# Fitting a nanobody to an HD domain protein

The starting design is a 114-residue nanobody that rests against its target, an HD domain protein from Syntrophorhabdus, using all three CDR loops and part of its framework.

Target sequence: MMRRGIGTYRLNRTESRIFRLARPYLQVRDNELHAQNAVEFALKLLTFYDAERAVVIPAMILHDVGWSRVSEEITRKASRPHGDRQLARVHEAEGVKIGRKILEEVGYDEIRTAEILAIIDGHDTRDETLSINDRIVKDSDKLTRFAKNFWFWTGQLPMEPEELAGTLEGMIDQWFFLPESKEMARVEIARRRLEMDNRDVAPK

Starting design: DVQLQESGGGLVQAGGSLRLSCAASGSTLTIGLVGWWRQAPGKEREFVARISPTGSILLADSVKGRFTISIDSAENTLALQMNRLKPEDTAVYYCFAWGPYDYWGQGTQVTVSS

Co-folded model of the target and the binder:
Amino acid sequence: MMRRGIGTYRLNRTESRIFRLARPYLQVRDNELHAQNAVEFALKLLTFYDAERAVVIPAMILHDVGWSRVSEEITRKASRPHGDRQLARVHEAEGVKIGRKILEEVGYDEIRTAEILAIIDGHDTRDETLSINDRIVKDSDKLTRFAKNFWFWTGQLPMEPEELAGTLEGMIDQWFFLPESKEMARVEIARRRLEMDNRDVAPK
Amino acid sequence: DVQLQESGGGLVQAGGSLRLSCAASGSTLTIGLVGWWRQAPGKEREFVARISPTGSILLADSVKGRFTISIDSAENTLALQMNRLKPEDTAVYYCFAWGPYDYWGQGTQVTVSS
């Protein structure tokens, strides 16, 4: 059973309006659940770092809206593990267009809007981070692979769940930018391992 | 930005051998899962072999005993040694890296004639 809406009760009024406007664009690739999960991680990281919530949370809500402009078949083929960089760039560019429209509709601050759109542009394809805000966005997105997306990947890779957990665990120190992201990733792996021990009725 | 480039494909008679190489630039191959997939004409891409970051190797049943996968950390290259090749091994072979990076190479053609 999915817990839809958990992230929305922790959003402020403006963030909730941004999420509501984004929701129609999040109905592909299970992106609404992904966005909620990523926002939850971002909210946790914001308690540890001097970063700008007014940039981070809108960027997290909006980062994948661009996939709505790519066909379901192309999106599935272009996503991980298939690294079609051209289609990844397309979803980033379309995400900037959609994100701009939404942020303008809510009357969002122009300087913050520019930063949010810069974070969205290249969120998957740009390795270098632009700021502490961008580090939180990138790390929060990565954390979802350790959480909800873990079980998706067990179906996509030729790996047993414990081997996937070990692989992800081995990536932590080089993949994440922030120390607390690394600790959160370790906690998530421990949770996934407990779920494996109870797999007679494993979560879906 | 990581790029993967395969080499070593070609035409070979059944029973022969080929060694495929995958050179990576922009990142270290040993951080995540790396491996080889192949696609024969008209078929979906299928798994061949992979190495996990802990060094654990898995081979598809159809290639066990014939193919060997290895990684050269110093040269940042992944290799696939293919022995006792069969016409059914004919395919485009793709290097794949999953982990910090989700990249496929461009592919290298292997054609095994009887």
């Amino acid at each position: 059973m999915m817990r839809r809406g958990i992230g929305t009760y922790r959003l402020n009024r403006t963030e909730s309006r941004i999420f509501r406007l984004a929701r129609p664009y999040l109905q592909v690739r299970d992106n609404e659940l992904h966005a909620q999960n990523a926002v939850e991680f971002a909210l946790k990281l914001l308690t540890f770092y001097d970063a700008e919530r007014a940039v981070v949370i809108p960027a997290m809500i909006l980062h994948d809206v661009g996939w709505s402009r790519v066909s379901e078949e192309i999106t599935r083929k272009a996503s991980r593990p298939h690294g079609d960089r051209q289609l990844a760039r397309v979803h980033e560019a379309e995400g900037v267009k959609i994100g701009r429209k939404i942020l303008e509709e809510v009357g969002y601050d122009e300087i913050r809007t520019a930063e949010i759109l810069a974070i969205i542009d290249g969120h998957d394809t740009r390795d270098e981070t632009l700021s502490i805000n961008d580090r939180i966005v990138k790390d929060s997105d990565k954390l979802t692979r350790f959480a909800k997306n873990f079980w998706f990947w067990t179906g996509q890779l030729p790996m047993e769940p414990e081997e996937l957990a070990g692989t992800l665990e081995g990536m932590i120190d080089q993949w994440f930018f922030l120390p607390e992201s690394k600790e959160m990733a370790r906690v998530e792996i421990a949770r996934r391992r407990l779920e494996m021990d109870n797999r007679d009725v494993a979560p879906k | 930005d990581v790029q993967l480039q395969e080499s070593g494909g070609g035409l070979v008679q059944a029973g022969g051998s080929l060694r495929l190489s995958c050179a990576a630039s922009g990142s270290t191959l040993t951080i995540g899962l790396v491996g080889w997939w192949r696609q024969a004409p008209g078929k979906e891409r299928e798994f061949v072999a992979r190495i996990s970051p802990t060094g654990s190797i898995l081979l598809a049943d159809s290639v066990k005993g014939r193919f060997t996968i290895s990684i050269d950390s110093a040269e940042n290259t992944l290799a696939l040694q293919m022995n006792r090749l069969k016409p059914e091994d004919t395919a485009v072979y793709y290097c794949f890296a999953w982990g910090p990076y989700d990249y496929w190479g461009q592919g290298t053609q292997v054609t095994v004639s009887s």

Every structure and binding outcome here comes from computation rather than measurement. Residues are numbered sequentially along each chain, not by an antibody scheme.

In the binder's CDR3, Trp98 lies among target Arg145, Trp153, Leu157, Leu164 and Leu168, while Asp102 forms a salt bridge with that arginine. CDR2 meets target Glu163, and framework residues Trp37 and Phe47 cover target Pro158. Each candidate mutates the binder and is compared with the template, the best design so far.

## The loops facing target Met159 to Trp175

Is I31V an upgrade over the template? No, it is a large predicted downgrade. Ile31 in CDR1 only grazes target Met171 and Gln174, yet with valine the binder has no reliable placement. Such light contacts do not explain the loss.

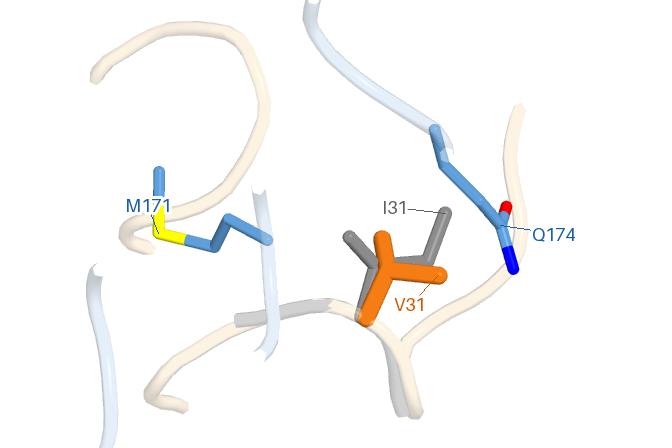
I31V overlaid on the template's pose near target Met171 and Gln174, with the old side chain gray, the new one orange and target residues blue. Each close-up shows one of several predicted models, with close polar atoms joined by dashes; the description keeps to bonds found in a majority of the models.

If the binder carried P100L, would binding get stronger? No, it is predicted to weaken sharply. Pro100 in CDR3 rests on target Trp175, and with leucine the pose becomes uncertain. Leucine is also nonpolar, so proline's compact ring or its restraint of the backbone may be what matters.

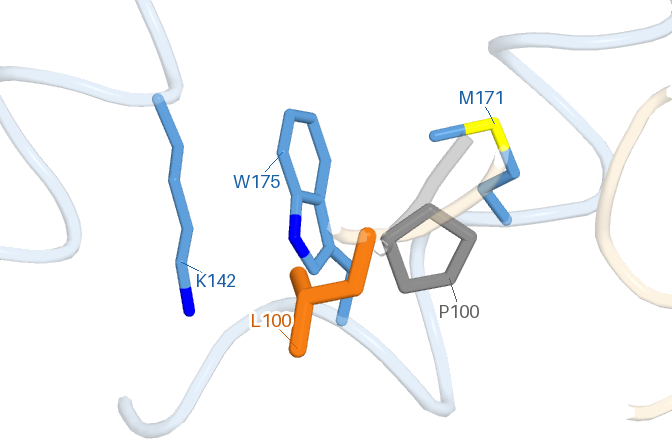
P100L overlaid on the template's pose near target Lys142, Met171 and Trp175.

Does L33F undermine what the template does well? Yes, predicted binding suffers badly. Leu33 in CDR1 sits against target Met159, whereas the candidate finds no dependable fit. A broad, rigid ring may be too bulky here.

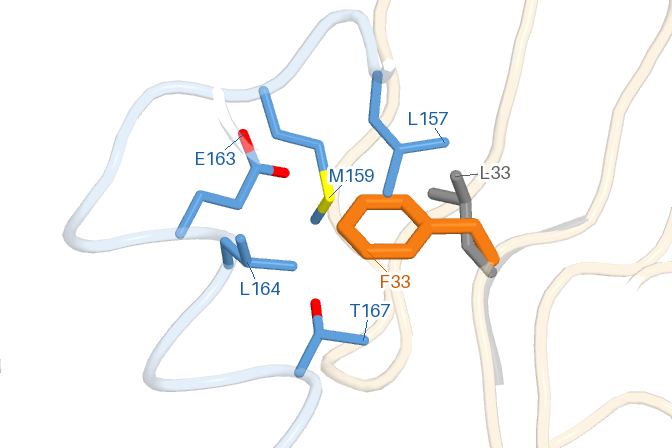
L33F overlaid on the template's pose near target Leu157, Met159 and Glu163.

## Contacts with target Arg145, Glu163 and Trp175

What do S52G, G99N and P100A do to affinity? They lower predicted affinity greatly. Binder Ser52 brushes target Glu163 and Thr167, the backbone of binder Gly99 hydrogen-bonds to target Arg145, and binder Pro100 meets target Trp175. All three mutations change backbone flexibility, which might explain the unsettled pose, but their effects cannot be separated.

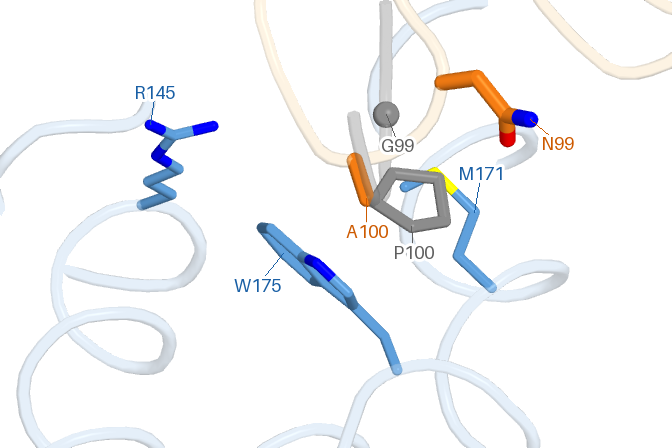
P100A and G99N beside target Arg145, Met171 and Trp175.

How does a candidate with R50Y and F96M compare with the template? It is predicted to bind more weakly. Arg50 in CDR2 forms a salt bridge with target Glu163 and a hydrogen bond to the backbone of target Pro158, while binder Phe96 skims target Leu157. Losing the positive charge is a plausible cause, though the new pose is uncertain and F96M may contribute.

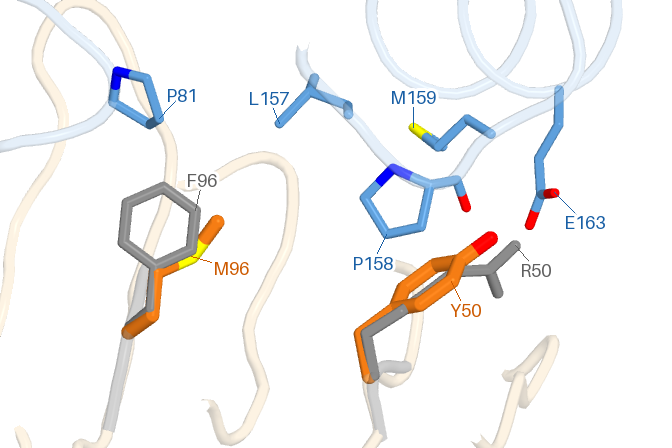
R50Y and F96M overlaid on the template's pose near target Leu157, Pro158 and Glu163.

Are L33N, R50I and D102Y together an upgrade? No, they are a steep computed downgrade. They put a polar side chain beside target Met159 and remove the charges that pair with target Glu163 and Arg145. No convincing pose remains, and any of the three could be responsible.

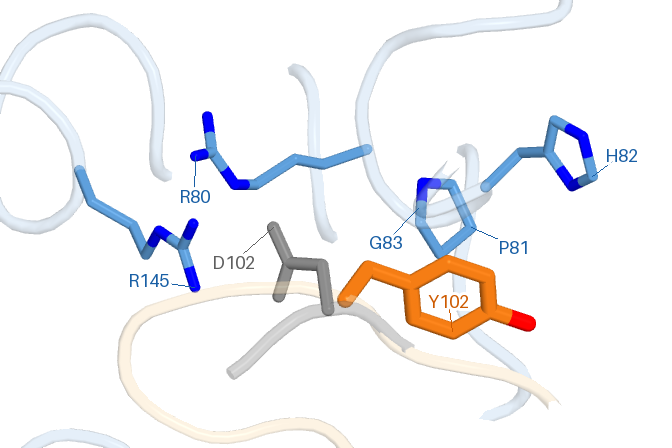
D102Y overlaid on the template's pose near target Pro81, His82 and Arg145.

Would P100Y strengthen binding? No, binding is expected to become much weaker. Tyrosine could in principle stack on target Trp175, where the binder's proline rests, but no trustworthy arrangement emerges. As with leucine, the loop seems to miss proline's shape.

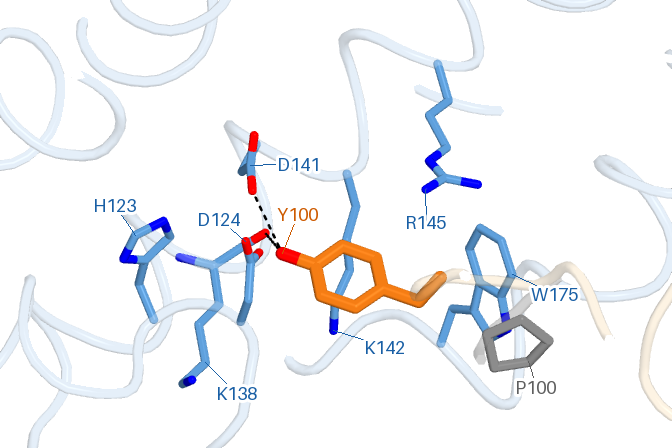
P100Y beside target Asp124, Lys142, Arg145 and Trp175.

## CDR1 beside target Met171

Do L29S, T30S and G32A undermine the template? No, they build on it, improving predicted binding. None of the three original residues touches the target steadily. Now the pose shifts: binder Ser29 grazes target Met171 and Gln174, Ser30 makes a backbone hydrogen bond to target Trp175, and Ala32 settles against target Met171. Binder Trp98 also trades target Trp153 for Phe150 and Trp175. Closer engagement of CDR1 may explain the gain, though no single mutation can claim it. This candidate becomes the template.

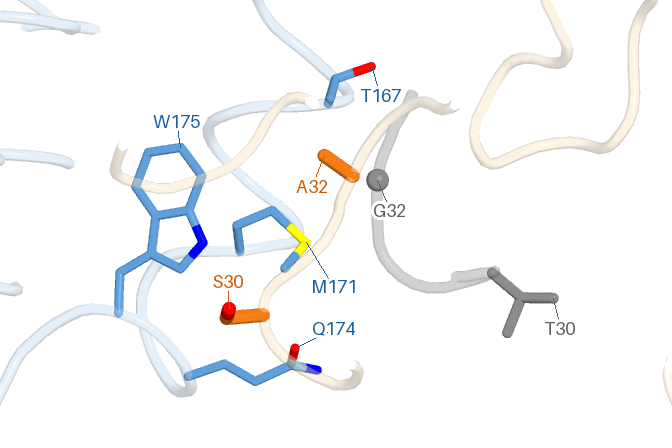
T30S and G32A near target Met171, Gln174 and Trp175, with the old binder overlaid on the new pose.

What does A32L do to affinity? Modelled affinity drops a long way. Leucine keeps alanine's contact with target Met171 and adds target Thr167. Elsewhere, binder Thr54 gains a hydrogen bond to target Glu163, but binder Ser27 loses one to target Asp127, and binder Asp1 approaches that like charge. The extra bulk may nudge the binder out of its seat.

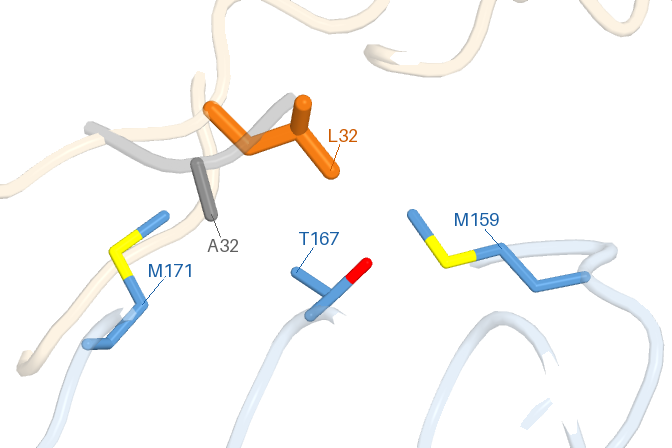
A32L beside target Met159, Thr167 and Met171.

## CDR3 and its neighboring loops

How does Y101R bind compared with the template? It is predicted to bind more tightly. Binder Tyr101 lies against target Asp124 and hydrogen-bonds to the backbone of target His123. Arginine keeps the Asp124 contact and replaces the hydrogen bond with a salt bridge to target Asp84, suggesting that this acidic patch suits a positive charge. Y101R joins the template.

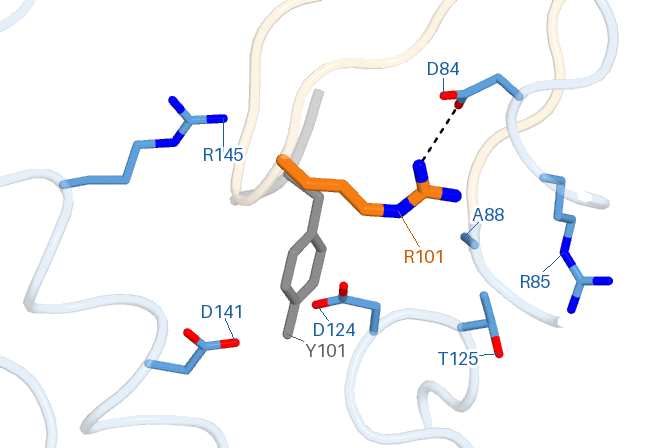
Y101R beside target Asp84, Arg85 and Asp124.

Is G99W an upgrade? No, it is a major predicted downgrade. Binder Gly99 offers target Arg145 a backbone hydrogen bond, and with tryptophan the complex cannot be placed reliably. The loop may lack room for a large side chain or need glycine's unusual backbone angles.

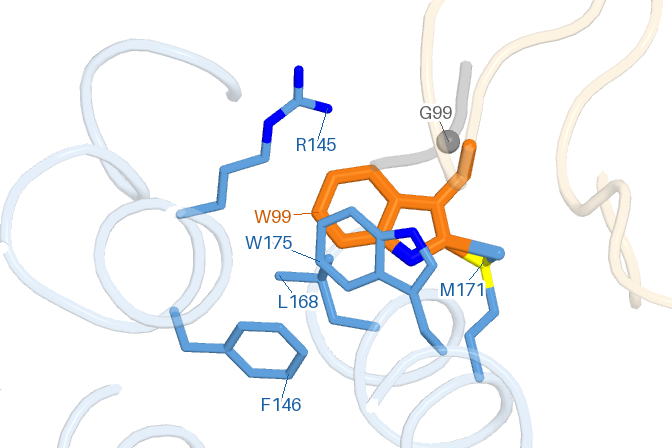
G99W beside target Arg145, Phe146 and Trp175.

If the binder carried S52T and D102A, would binding get stronger? Yes, it is predicted to strengthen. Binder Ala102 gives up the salt bridge to target Arg145, instead touching target Pro81 and bonding backbone to backbone with target Gly83. Binder Thr52 only brushes target Met159 and Glu163, and binder Ser56 takes over Ser52's hydrogen bond to that glutamate. Binder Phe96 and Trp98 gain contacts with target Leu157 and Trp153, respectively. Better packing may outweigh the lost charge pair, but neither mutation is tested alone. Both enter the template.

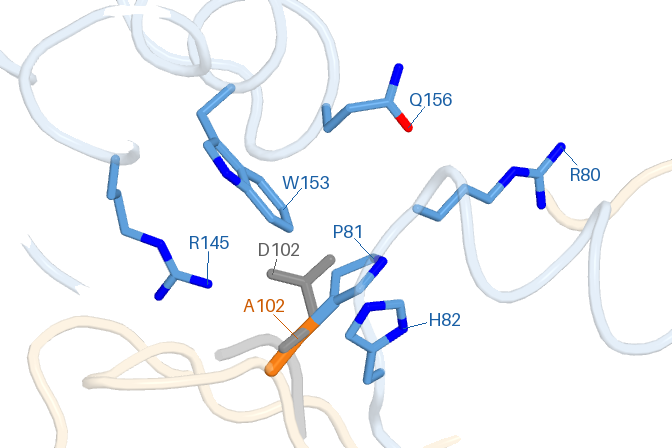
D102A beside target Pro81, His82 and Arg145.

Do S29L, L58F and G99W undermine the template? Yes, computed binding deteriorates severely. Binder Ser29 lightly touches target Met171 and Gln174, Leu58 covers target Pro158, and Gly99 now skims target Trp175. The candidate has no clear pose. G99W was damaging alone and may be sufficient here, leaving the other two unjudged.

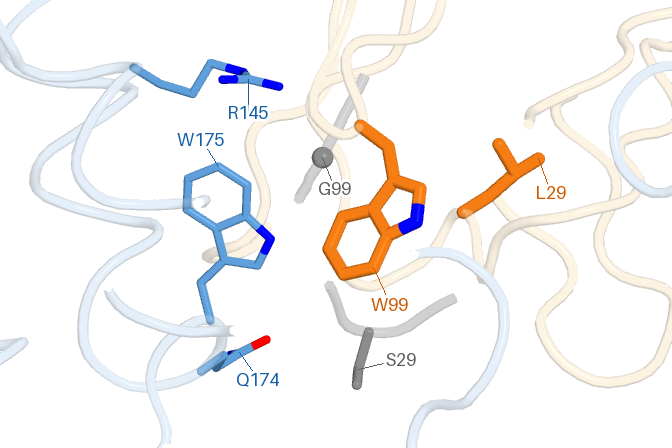
G99W and S29L beside target Arg145, Gln174 and Trp175.

What do S27Y and A102L do to affinity? They cut predicted affinity sharply. Binder Ser27 hydrogen-bonds to target Asp127, and Ala102 nestles against target Pro81 and Gly83. Both replacements are larger, so crowding at either site could explain why the pose becomes doubtful.

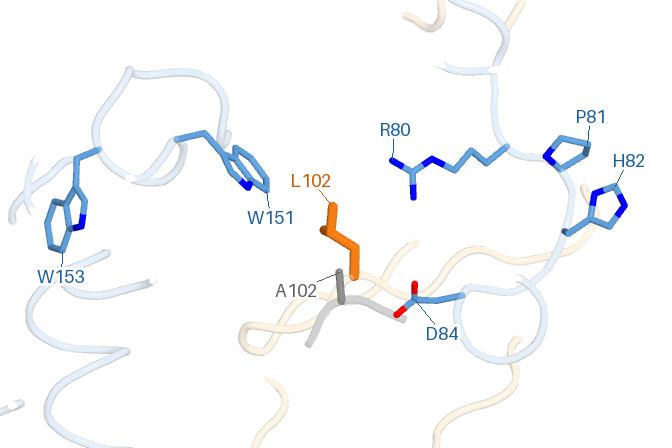
A102L beside target Arg80, Pro81, His82 and Trp153.

How does a candidate with L58H and P100E compare? It is expected to bind far more weakly. Histidine makes the contact with target Pro158 more polar. Glutamate replaces a proline that touches target Lys142 and Trp175 and makes a backbone hydrogen bond to target Arg145. Despite those nearby positive charges, no credible pose appears. This fits a need for proline, although L58H may share the blame.

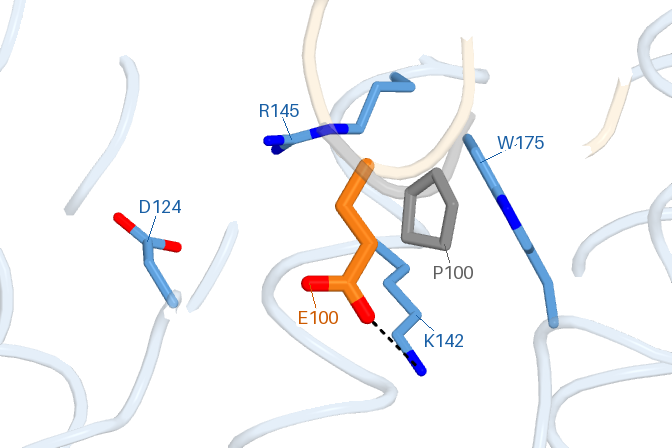
P100E beside target Asp124, Lys142, Arg145 and Trp175.

## The target helix at Thr167 and Met171

Are A32Y, T52V and G99Y an upgrade? No, they are a large modelled downgrade. Tyrosines replace the binder's small residues facing target Met171 and Trp175, while valine removes a hydroxyl near target Glu163. The pose is unresolved. Crowding would agree with A32L and G99W, but no cause is isolated.

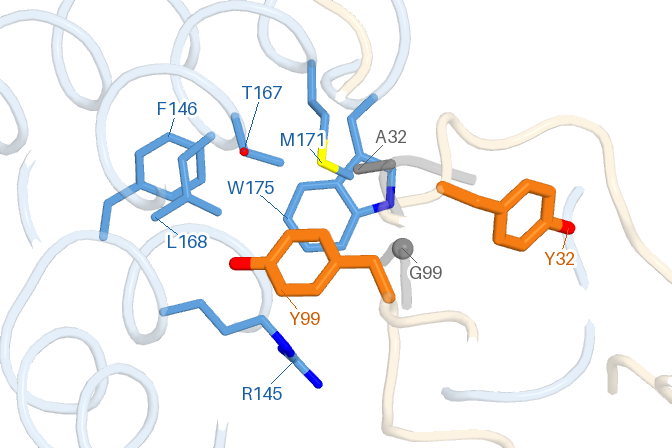
G99Y and A32Y beside target Arg145, Thr167, Met171 and Trp175.

Would A32F make binding stronger? No, it is predicted to weaken greatly. Where alanine touches target Met171, phenylalanine also reaches target Phe152, Leu157, Thr167, Leu168 and Trp175. However, binder Trp98 loses target Trp175, and binder Arg101 nears the like charge of target Arg85. The ring seems to win its contacts by disturbing the surrounding fit.

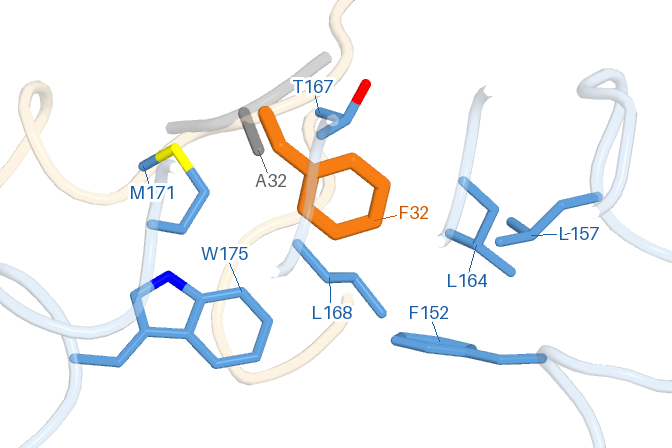
A32F beside target Phe152, Leu157, Leu168, Met171 and Trp175.

## The whole interface

The best design carries L29S, T30S, G32A, S52T, Y101R and D102A, and is predicted to bind far better than the start.

Final design: DVQLQESGGGLVQAGGSLRLSCAASGSTSSIALVGWWRQAPGKEREFVARITPTGSILLADSVKGRFTISIDSAENTLALQMNRLKPEDTAVYYCFAWGPRAYWGQGTQVTVSS

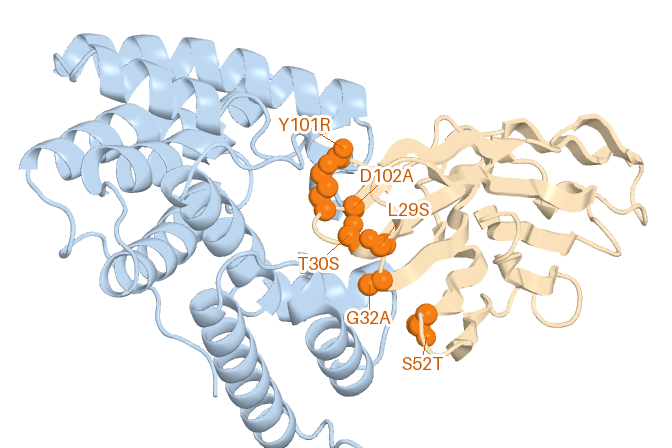
The whole final complex, with the target pale blue, the binder pale orange and side chains that differ from the start as orange spheres.

The predictions favor a nonpolar center, with binder Trp98 among target Trp153, Leu157, Leu164, Leu168 and Trp175, followed by flexible Gly99 and rigid Pro100. Nearby, binder Leu33 covers target Leu157 and Met159, while binder Phe47 and Leu58 cover target Pro158. Trp98 and Phe47 are never mutated, so their roles are inferred from contacts alone.

Around this center, the favored design pairs binder Arg50 with target Glu163 and binder Ser27 with target Asp127. Arginine is preferred to tyrosine at binder position 101, although in the final model it holds target Asp124 through packing and a bond to its backbone, without the Asp84 salt bridge. Small Ser30, Ala32 and Ala102, each introduced alongside other mutations, appear to let the binder sit close.

The predictions argue against bulk at binder positions 32 and 99, phenylalanine at 33, valine at 31 and replacing Pro100. Less certainly, they discourage removing Arg50 or enlarging Ser27 and Ala102.